Q: What are the two sequences?

A: The target, an EfeO-type cupredoxin-like domain-containing protein from Methanoculleus, is: MTPEAARAAERATVAIAAENFGFSTEAITVPAGAEVTIEFDNRDDGVPHNVAVYTDSSAAEAIFVGEIVTGPTRTTYIFTAPETPGNYFFRCDVHPSMHGAFIVA

The starting binder, a nanobody numbered sequentially along its chain, is: QVQLQESGGGLVQAGGSLRLSCAASGNISVSDTMGWYRQAPGKEREFVAAINTEDGTFYADSVKGRFTISRDNAKNTVYLQMNSLKPEDTAVYYCASFDYGYWGQGTQVTVSS

Folding the sequences together gives this model.
Amino acid sequence: MTPEAARAAERATVAIAAENFGFSTEAITVPAGAEVTIEFDNRDDGVPHNVAVYTDSSAAEAIFVGEIVTGPTRTTYIFTAPETPGNYFFRCDVHPSMHGAFIVA
Amino acid sequence: QVQLQESGGGLVQAGGSLRLSCAASGNISVSDTMGWYRQAPGKEREFVAAINTEDGTFYADSVKGRFTISRDNAKNTVYLQMNSLKPEDTAVYYCASFDYGYWGQGTQVTVSS
């Protein structure tokens, strides 16, 4: 009998860019509990951006807060997605109007 | 015409404090996203601090707990209070409008050991 713990950790790689004060996507979808790699491309010359993930749009409880980088810069964020499926929230902390859904399936 | 004017830089001993000011004029309102960069000789420009449109404040790890960004909307001015200064904080500090990508001319901060 195979134990439930034999489930391999999933990996998800997501590419997202910031350009003209907008993200290249409005939604990120990853498996529950996955090791998420975000390849972040800040294309806005001289403008700081990050990607931060919160439990909801209030941004009161952080799941992950990426390092703020000044464009043009490419950087990589690595974190573990929530185990509970649901709709979470991602944004640029510097520019809260830049945001989208972080969907855990 | 200068739209972001920094002041308050200078020479200070390690452990000391400085307060930088950034007066905005023209089309720039400090109620937008504002912040500070710094650049040391031979290094790339480094993010220091930001204050967003929700009054949220964000800092580089290297300055957290020592620096505080604030603003005075009535004076259209942004501030950076720098405490517990270290020699590695030596740089030209630039005020920036992060909504429009404008920088000032910079102010030199030199921290002696």

Q: Where do they meet?

A: The site spans the target's strand residues Gly46, Pro48, Ile68, Thr70 and Arg91 and its loop from Asp93 to Pro96. The binder contacts it through Thr33 in CDR1, Asn52, Glu54 and Phe58 in CDR2, Phe98 in CDR3, and framework Tyr37 and Phe47. All structures and binding changes here are computed, not measured.

Q: What happens with the binder's Glu54 to Lys and Phe58 to Lys?

A: Predicted binding is greatly reduced, and the mutant has no reliable placement. Glu54 forms a salt bridge with target Arg91, which lysine would probably repel. The ring of Phe58, lying against target Ile68 and Asp93, is also lost.

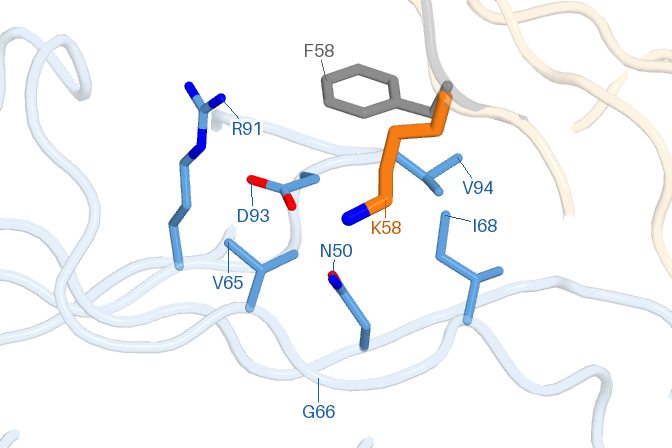
Phe58 to Lys, overlaid on the earlier pose near target Ile68, Arg91 and Asp93, with the old side chain gray, the new one orange and the target blue. Throughout, dashed lines are the polar contacts of just the one model drawn; the text follows the consensus of the predictions, so the two can differ.

Q: Back on the starting design, what about Thr53 to Trp and Phe58 to Asn?

A: This ranks far worse, with an uncertain pose. Thr53 in CDR2 only grazes target Pro96, so tryptophan may lack room, while small, polar asparagine is probably a poor cover for target Ile68.

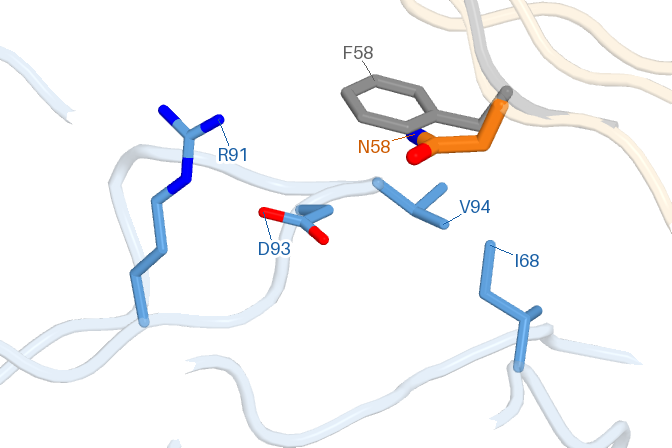
Phe58 to Asn, overlaid on the earlier pose near target Ile68, Asp93 and Val94.

Q: And Phe58 to Gly with Phe98 to Gln?

A: The pair comes out far behind in the prediction, again without a dependable pose. Phe98 rests against target Pro48 and Val94, so removing its ring along with that of Phe58 may leave too little nonpolar contact.

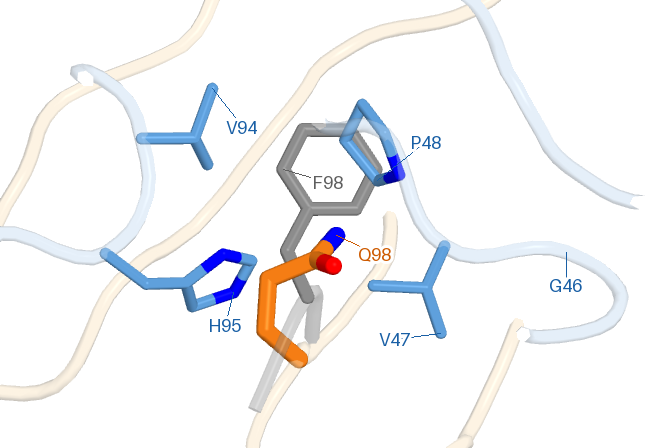
Phe98 to Gln, overlaid on the earlier pose near target Pro48, Val94 and His95.

Q: How does Phe98 to Asp with Tyr100 to Asn fare?

A: It ranks better and becomes the best design so far. Phe98 has a backbone hydrogen bond to target His95; Asp98 also bonds to His95 and lies against it and target Phe21, leaving Pro48 and Val94. Tyr100 only brushes target Phe21, and Asn100 has no lasting contact. Elsewhere, Thr33 gains contact with target His95 and Phe58 with target Val94, while Tyr37 loses its packing on target Thr70 and its bond to target Gly46. The grip seems to move toward the His95 loop, though neither edit alone can be credited.

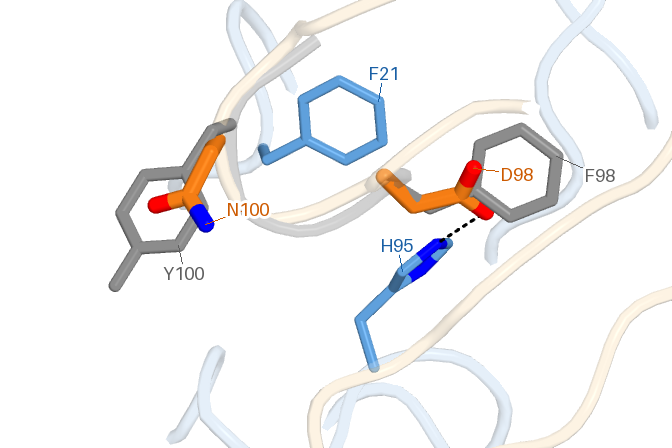
Phe98 to Asp and Tyr100 to Asn near target Phe21 and His95, with the old binder overlaid on the new pose.

Q: From there, what do Asn52 to Tyr and Asp99 to Pro do?

A: They are predicted to weaken binding greatly. Asn52 hydrogen-bonds to the backbone of target Asp93, and Asp99 in CDR3 to target Ser97. The mutant docks differently, with Tyr52 against target Ile68 and Asp93 and Pro99 against target Phe21 and His95. That packing apparently cannot replace the lost bonds.

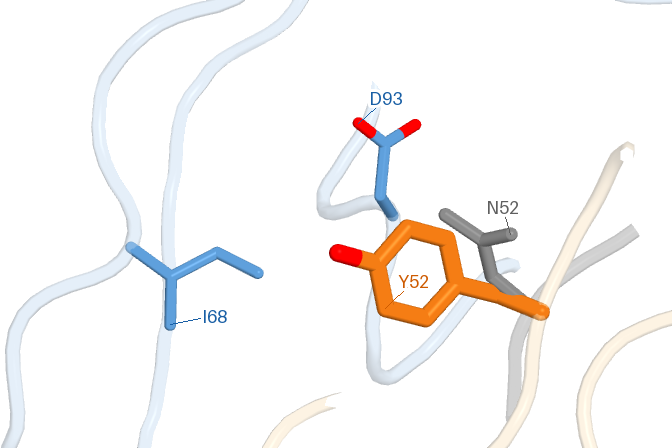
Asn52 to Tyr near target Ile68 and Asp93, with the old binder overlaid on the new pose.

Q: What of Ala50 to Asn and Phe58 to Val?

A: This mutant is expected to be a much weaker binder. Asn50 in CDR2 presses on target Val94, which alanine hardly reaches, and Thr33 loses its hydrogen bond to that residue's backbone. Val58 keeps target Ile68 but not Asp93 or Val94. Crowding at 50 and lost reach at 58 are both plausible causes.

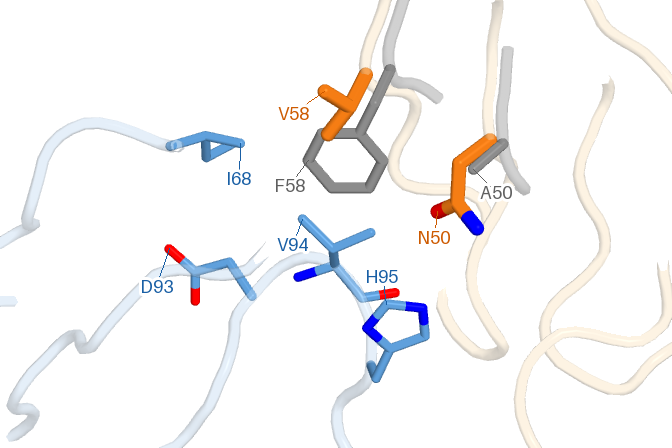
Phe58 to Val and Ala50 to Asn beside target Ile68, Asp93 and Val94.

Q: What about Glu54 to Asp and Asp99 to Glu?

A: Predicted binding is greatly improved, making this the best design so far. Asp54 keeps the salt bridge with target Arg91. Glu99 keeps the bond to target Ser97, and its longer chain also lies along target Phe21 and His95. Asn52 gains contact with target Val94. The added packing may explain the gain, but the edits come together.

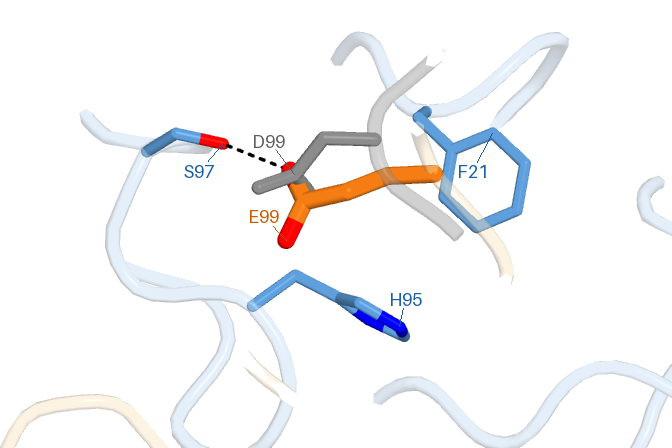
Asp99 to Glu beside target Phe21, His95 and Ser97.

Q: With those carried forward, how do Thr33 to Leu and Thr53 to Ile rank?

A: Far worse, and no trustworthy pose emerges. Thr33 nestles against target Val94 and His95 and bonds to the Val94 backbone, which leucine's side chain cannot do. Isoleucine also adds bulk near target Pro96.

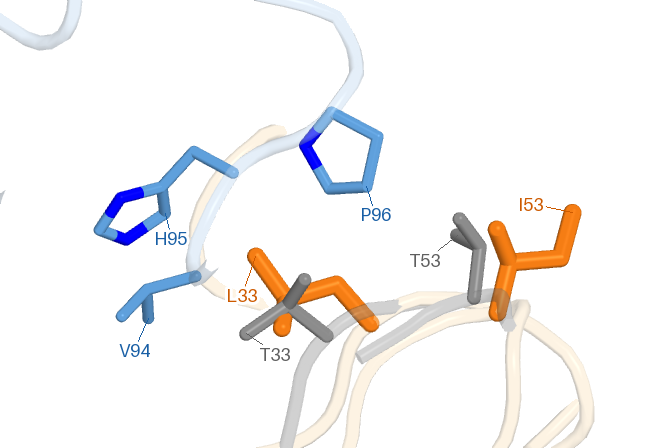
Thr33 to Leu and Thr53 to Ile beside target Val94, His95 and Pro96.

Q: And Asn52 to Gln with Glu99 to Asp?

A: The prediction puts this far behind. Gln52 bonds to the backbones of target Asp93 and Val94, but the binder shifts and Thr33 loses its hold on Val94. Asp99 keeps target Ser97 while giving up Phe21 and His95. New framework contacts, such as Trp103 with target Phe21, apparently do not compensate.

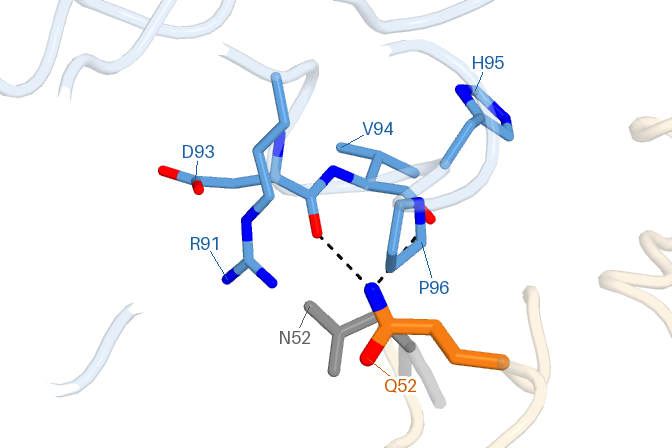
Asn52 to Gln beside target Asp93, Val94 and Pro96.

Q: What happens with Asp98 to Trp and Glu99 to Asp?

A: A much weaker binder is expected. Trp98 settles against target Val47, Pro48 and Val94, giving up the bond to His95. Asp99 only skims target Phe21 and His95 and loses its bond to Ser97. Nonpolar bulk seems a poor trade for these polar contacts.

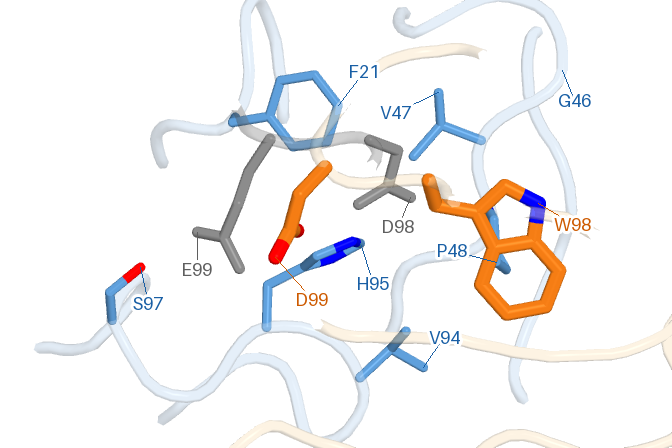
Asp98 to Trp and Glu99 to Asp among target Phe21, Val47, Pro48, Val94, His95 and Ser97.

Q: How about Thr33 to Ser and Asp98 to Phe?

A: Predicted binding is sharply reduced. Ser33 keeps the bond to target Val94 but, lacking threonine's methyl, loses the packing against Val94 and His95. Phe98 returns to target Pro48 and Val94, and Glu99 slips off target Phe21. The hydroxyl alone may not suffice at 33, though the edit at 98 could be responsible.

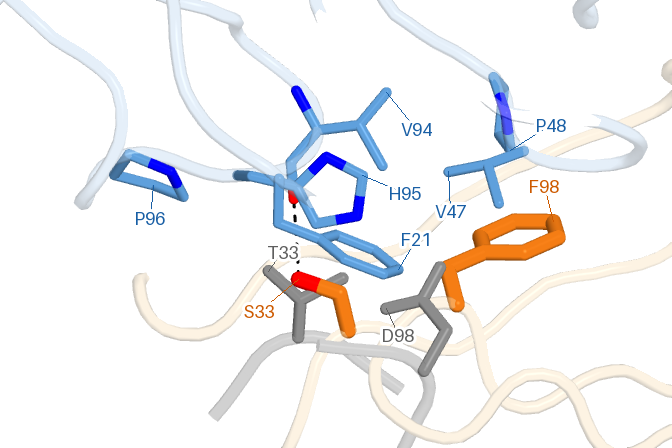
Asp98 to Phe and Thr33 to Ser among target Phe21, Pro48, Val94 and His95.

Q: What do Thr33 to Phe and Glu99 to Ile give?

A: A mutant that ranks far worse and cannot be placed reliably. Neither new side chain can hydrogen-bond, so the links to target Val94 and Ser97 are presumably lost, and a ring may not fit at 33.

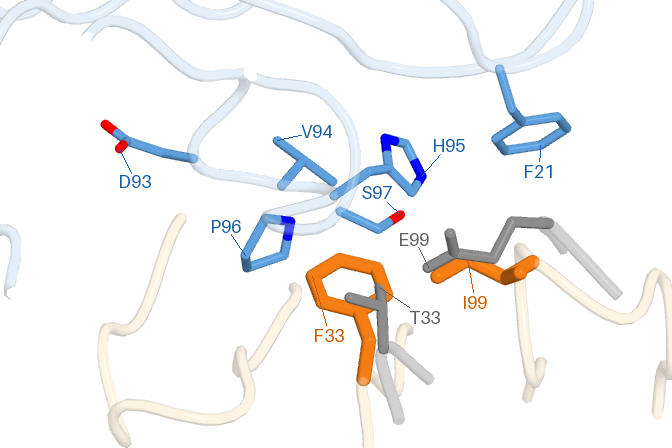
Thr33 to Phe and Glu99 to Ile near target Phe21, Val94, His95 and Ser97.

Q: And Thr33 to Val with Asp54 to Leu?

A: These are predicted to weaken binding greatly. Valine has threonine's shape without its hydroxyl, and keeps target His95 but loses Val94. Leu54 merely brushes target Arg91, so the salt bridge is gone. Either polar loss could matter.

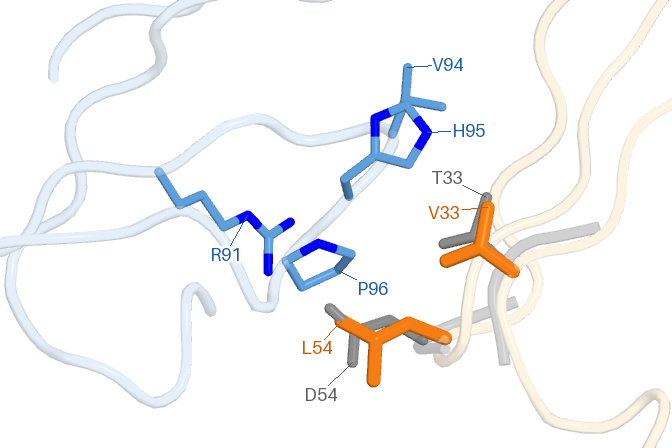
Thr33 to Val and Asp54 to Leu near target Arg91, Val94 and His95.

Q: What about Ala50 to Asp and Asp54 to Thr?

A: The mutant comes out far behind in the prediction, its pose unresolved. Asp50 would put a charge beside nonpolar target Val94, and neutral Thr54 cannot form a salt bridge with target Arg91.

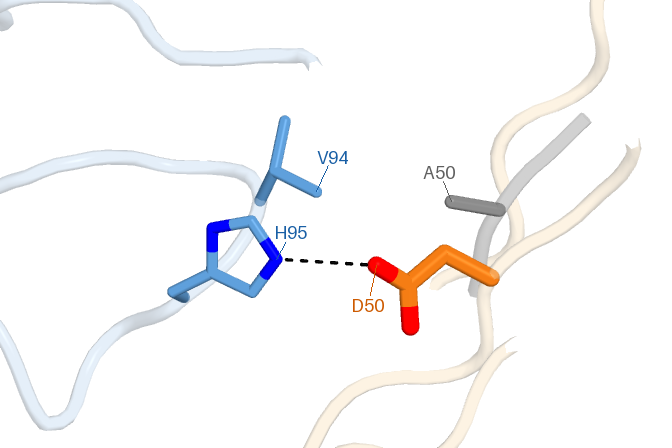
Ala50 to Asp near target Val94 and His95.

Q: How do Thr33 to Tyr and Ala50 to Phe fare?

A: They rank far worse, with no convincing pose. Both replace small residues facing target Val94 with rings, which probably crowd that loop.

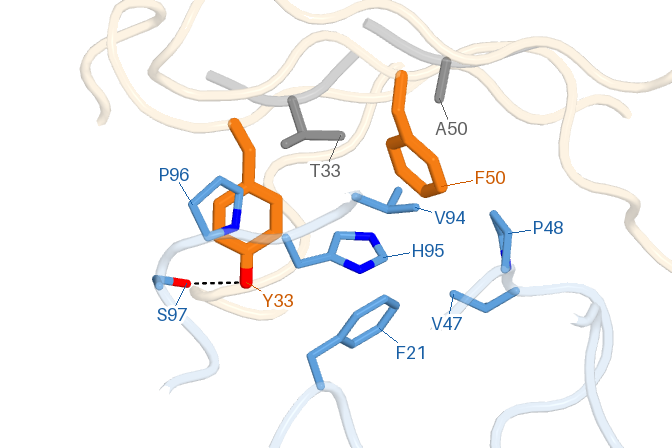
Thr33 to Tyr and Ala50 to Phe near target Pro48, Val94 and His95.

Q: And Met34 to Ala with Glu99 to Asp?

A: Predicted binding is greatly reduced. Asp99 only grazes target His95 and Ser97, losing the hydrogen bond and the contact with Phe21. Position 34 in CDR1 has no lasting target contact either way, so contacts do not reveal its role. Methionine there usually supports the nanobody's core.

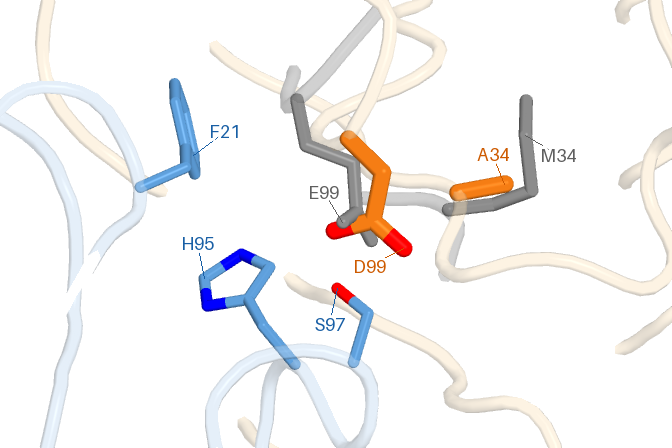
Glu99 to Asp and Met34 to Ala, with target Phe21, His95 and Ser97.

Q: Which design is best overall?

A: The one carrying Glu54 to Asp, Phe98 to Asp, Asp99 to Glu and Tyr100 to Asn. It ranks far better than the start and has a confidently predicted interface, although its Glu44 sits near the like charge of target Asp45.

Its sequence is: QVQLQESGGGLVQAGGSLRLSCAASGNISVSDTMGWYRQAPGKEREFVAAINTDDGTFYADSVKGRFTISRDNAKNTVYLQMNSLKPEDTAVYYCASDENGYWGQGTQVTVSS

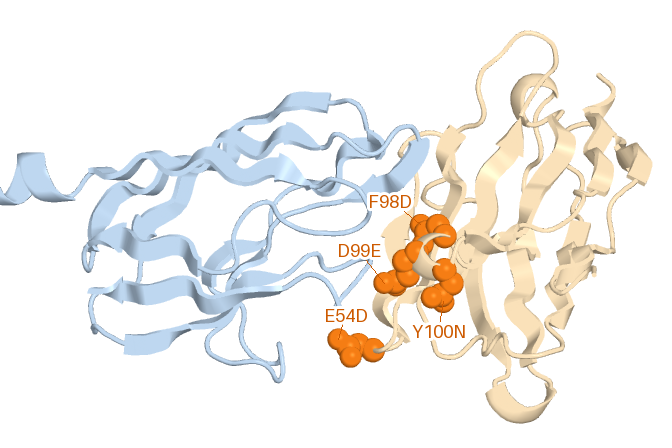
The final complex, with the target pale blue, the binder pale orange and the side chains that differ from the start as orange spheres.

Q: What does this target want from a binder?

A: The predictions favor a close, largely polar fit around the target's loop from Asp93 to Ser97. On the binder, that means threonine at 33 and asparagine at 52 to bond to the loop's backbone, and an acid at 54 for target Arg91. It also means phenylalanine at 58 over target Ile68, Asp93 and Val94, aspartate at 98 for target His95, and glutamate at 99 to reach target Phe21, His95 and Ser97.

They disfavor larger residues at 33, 50, 52 and 53, losing the acid at 54 or the ring at 58, a ring at 98, and shortening Glu99. Because every mutant pairs edits, these preferences for single positions remain inferences.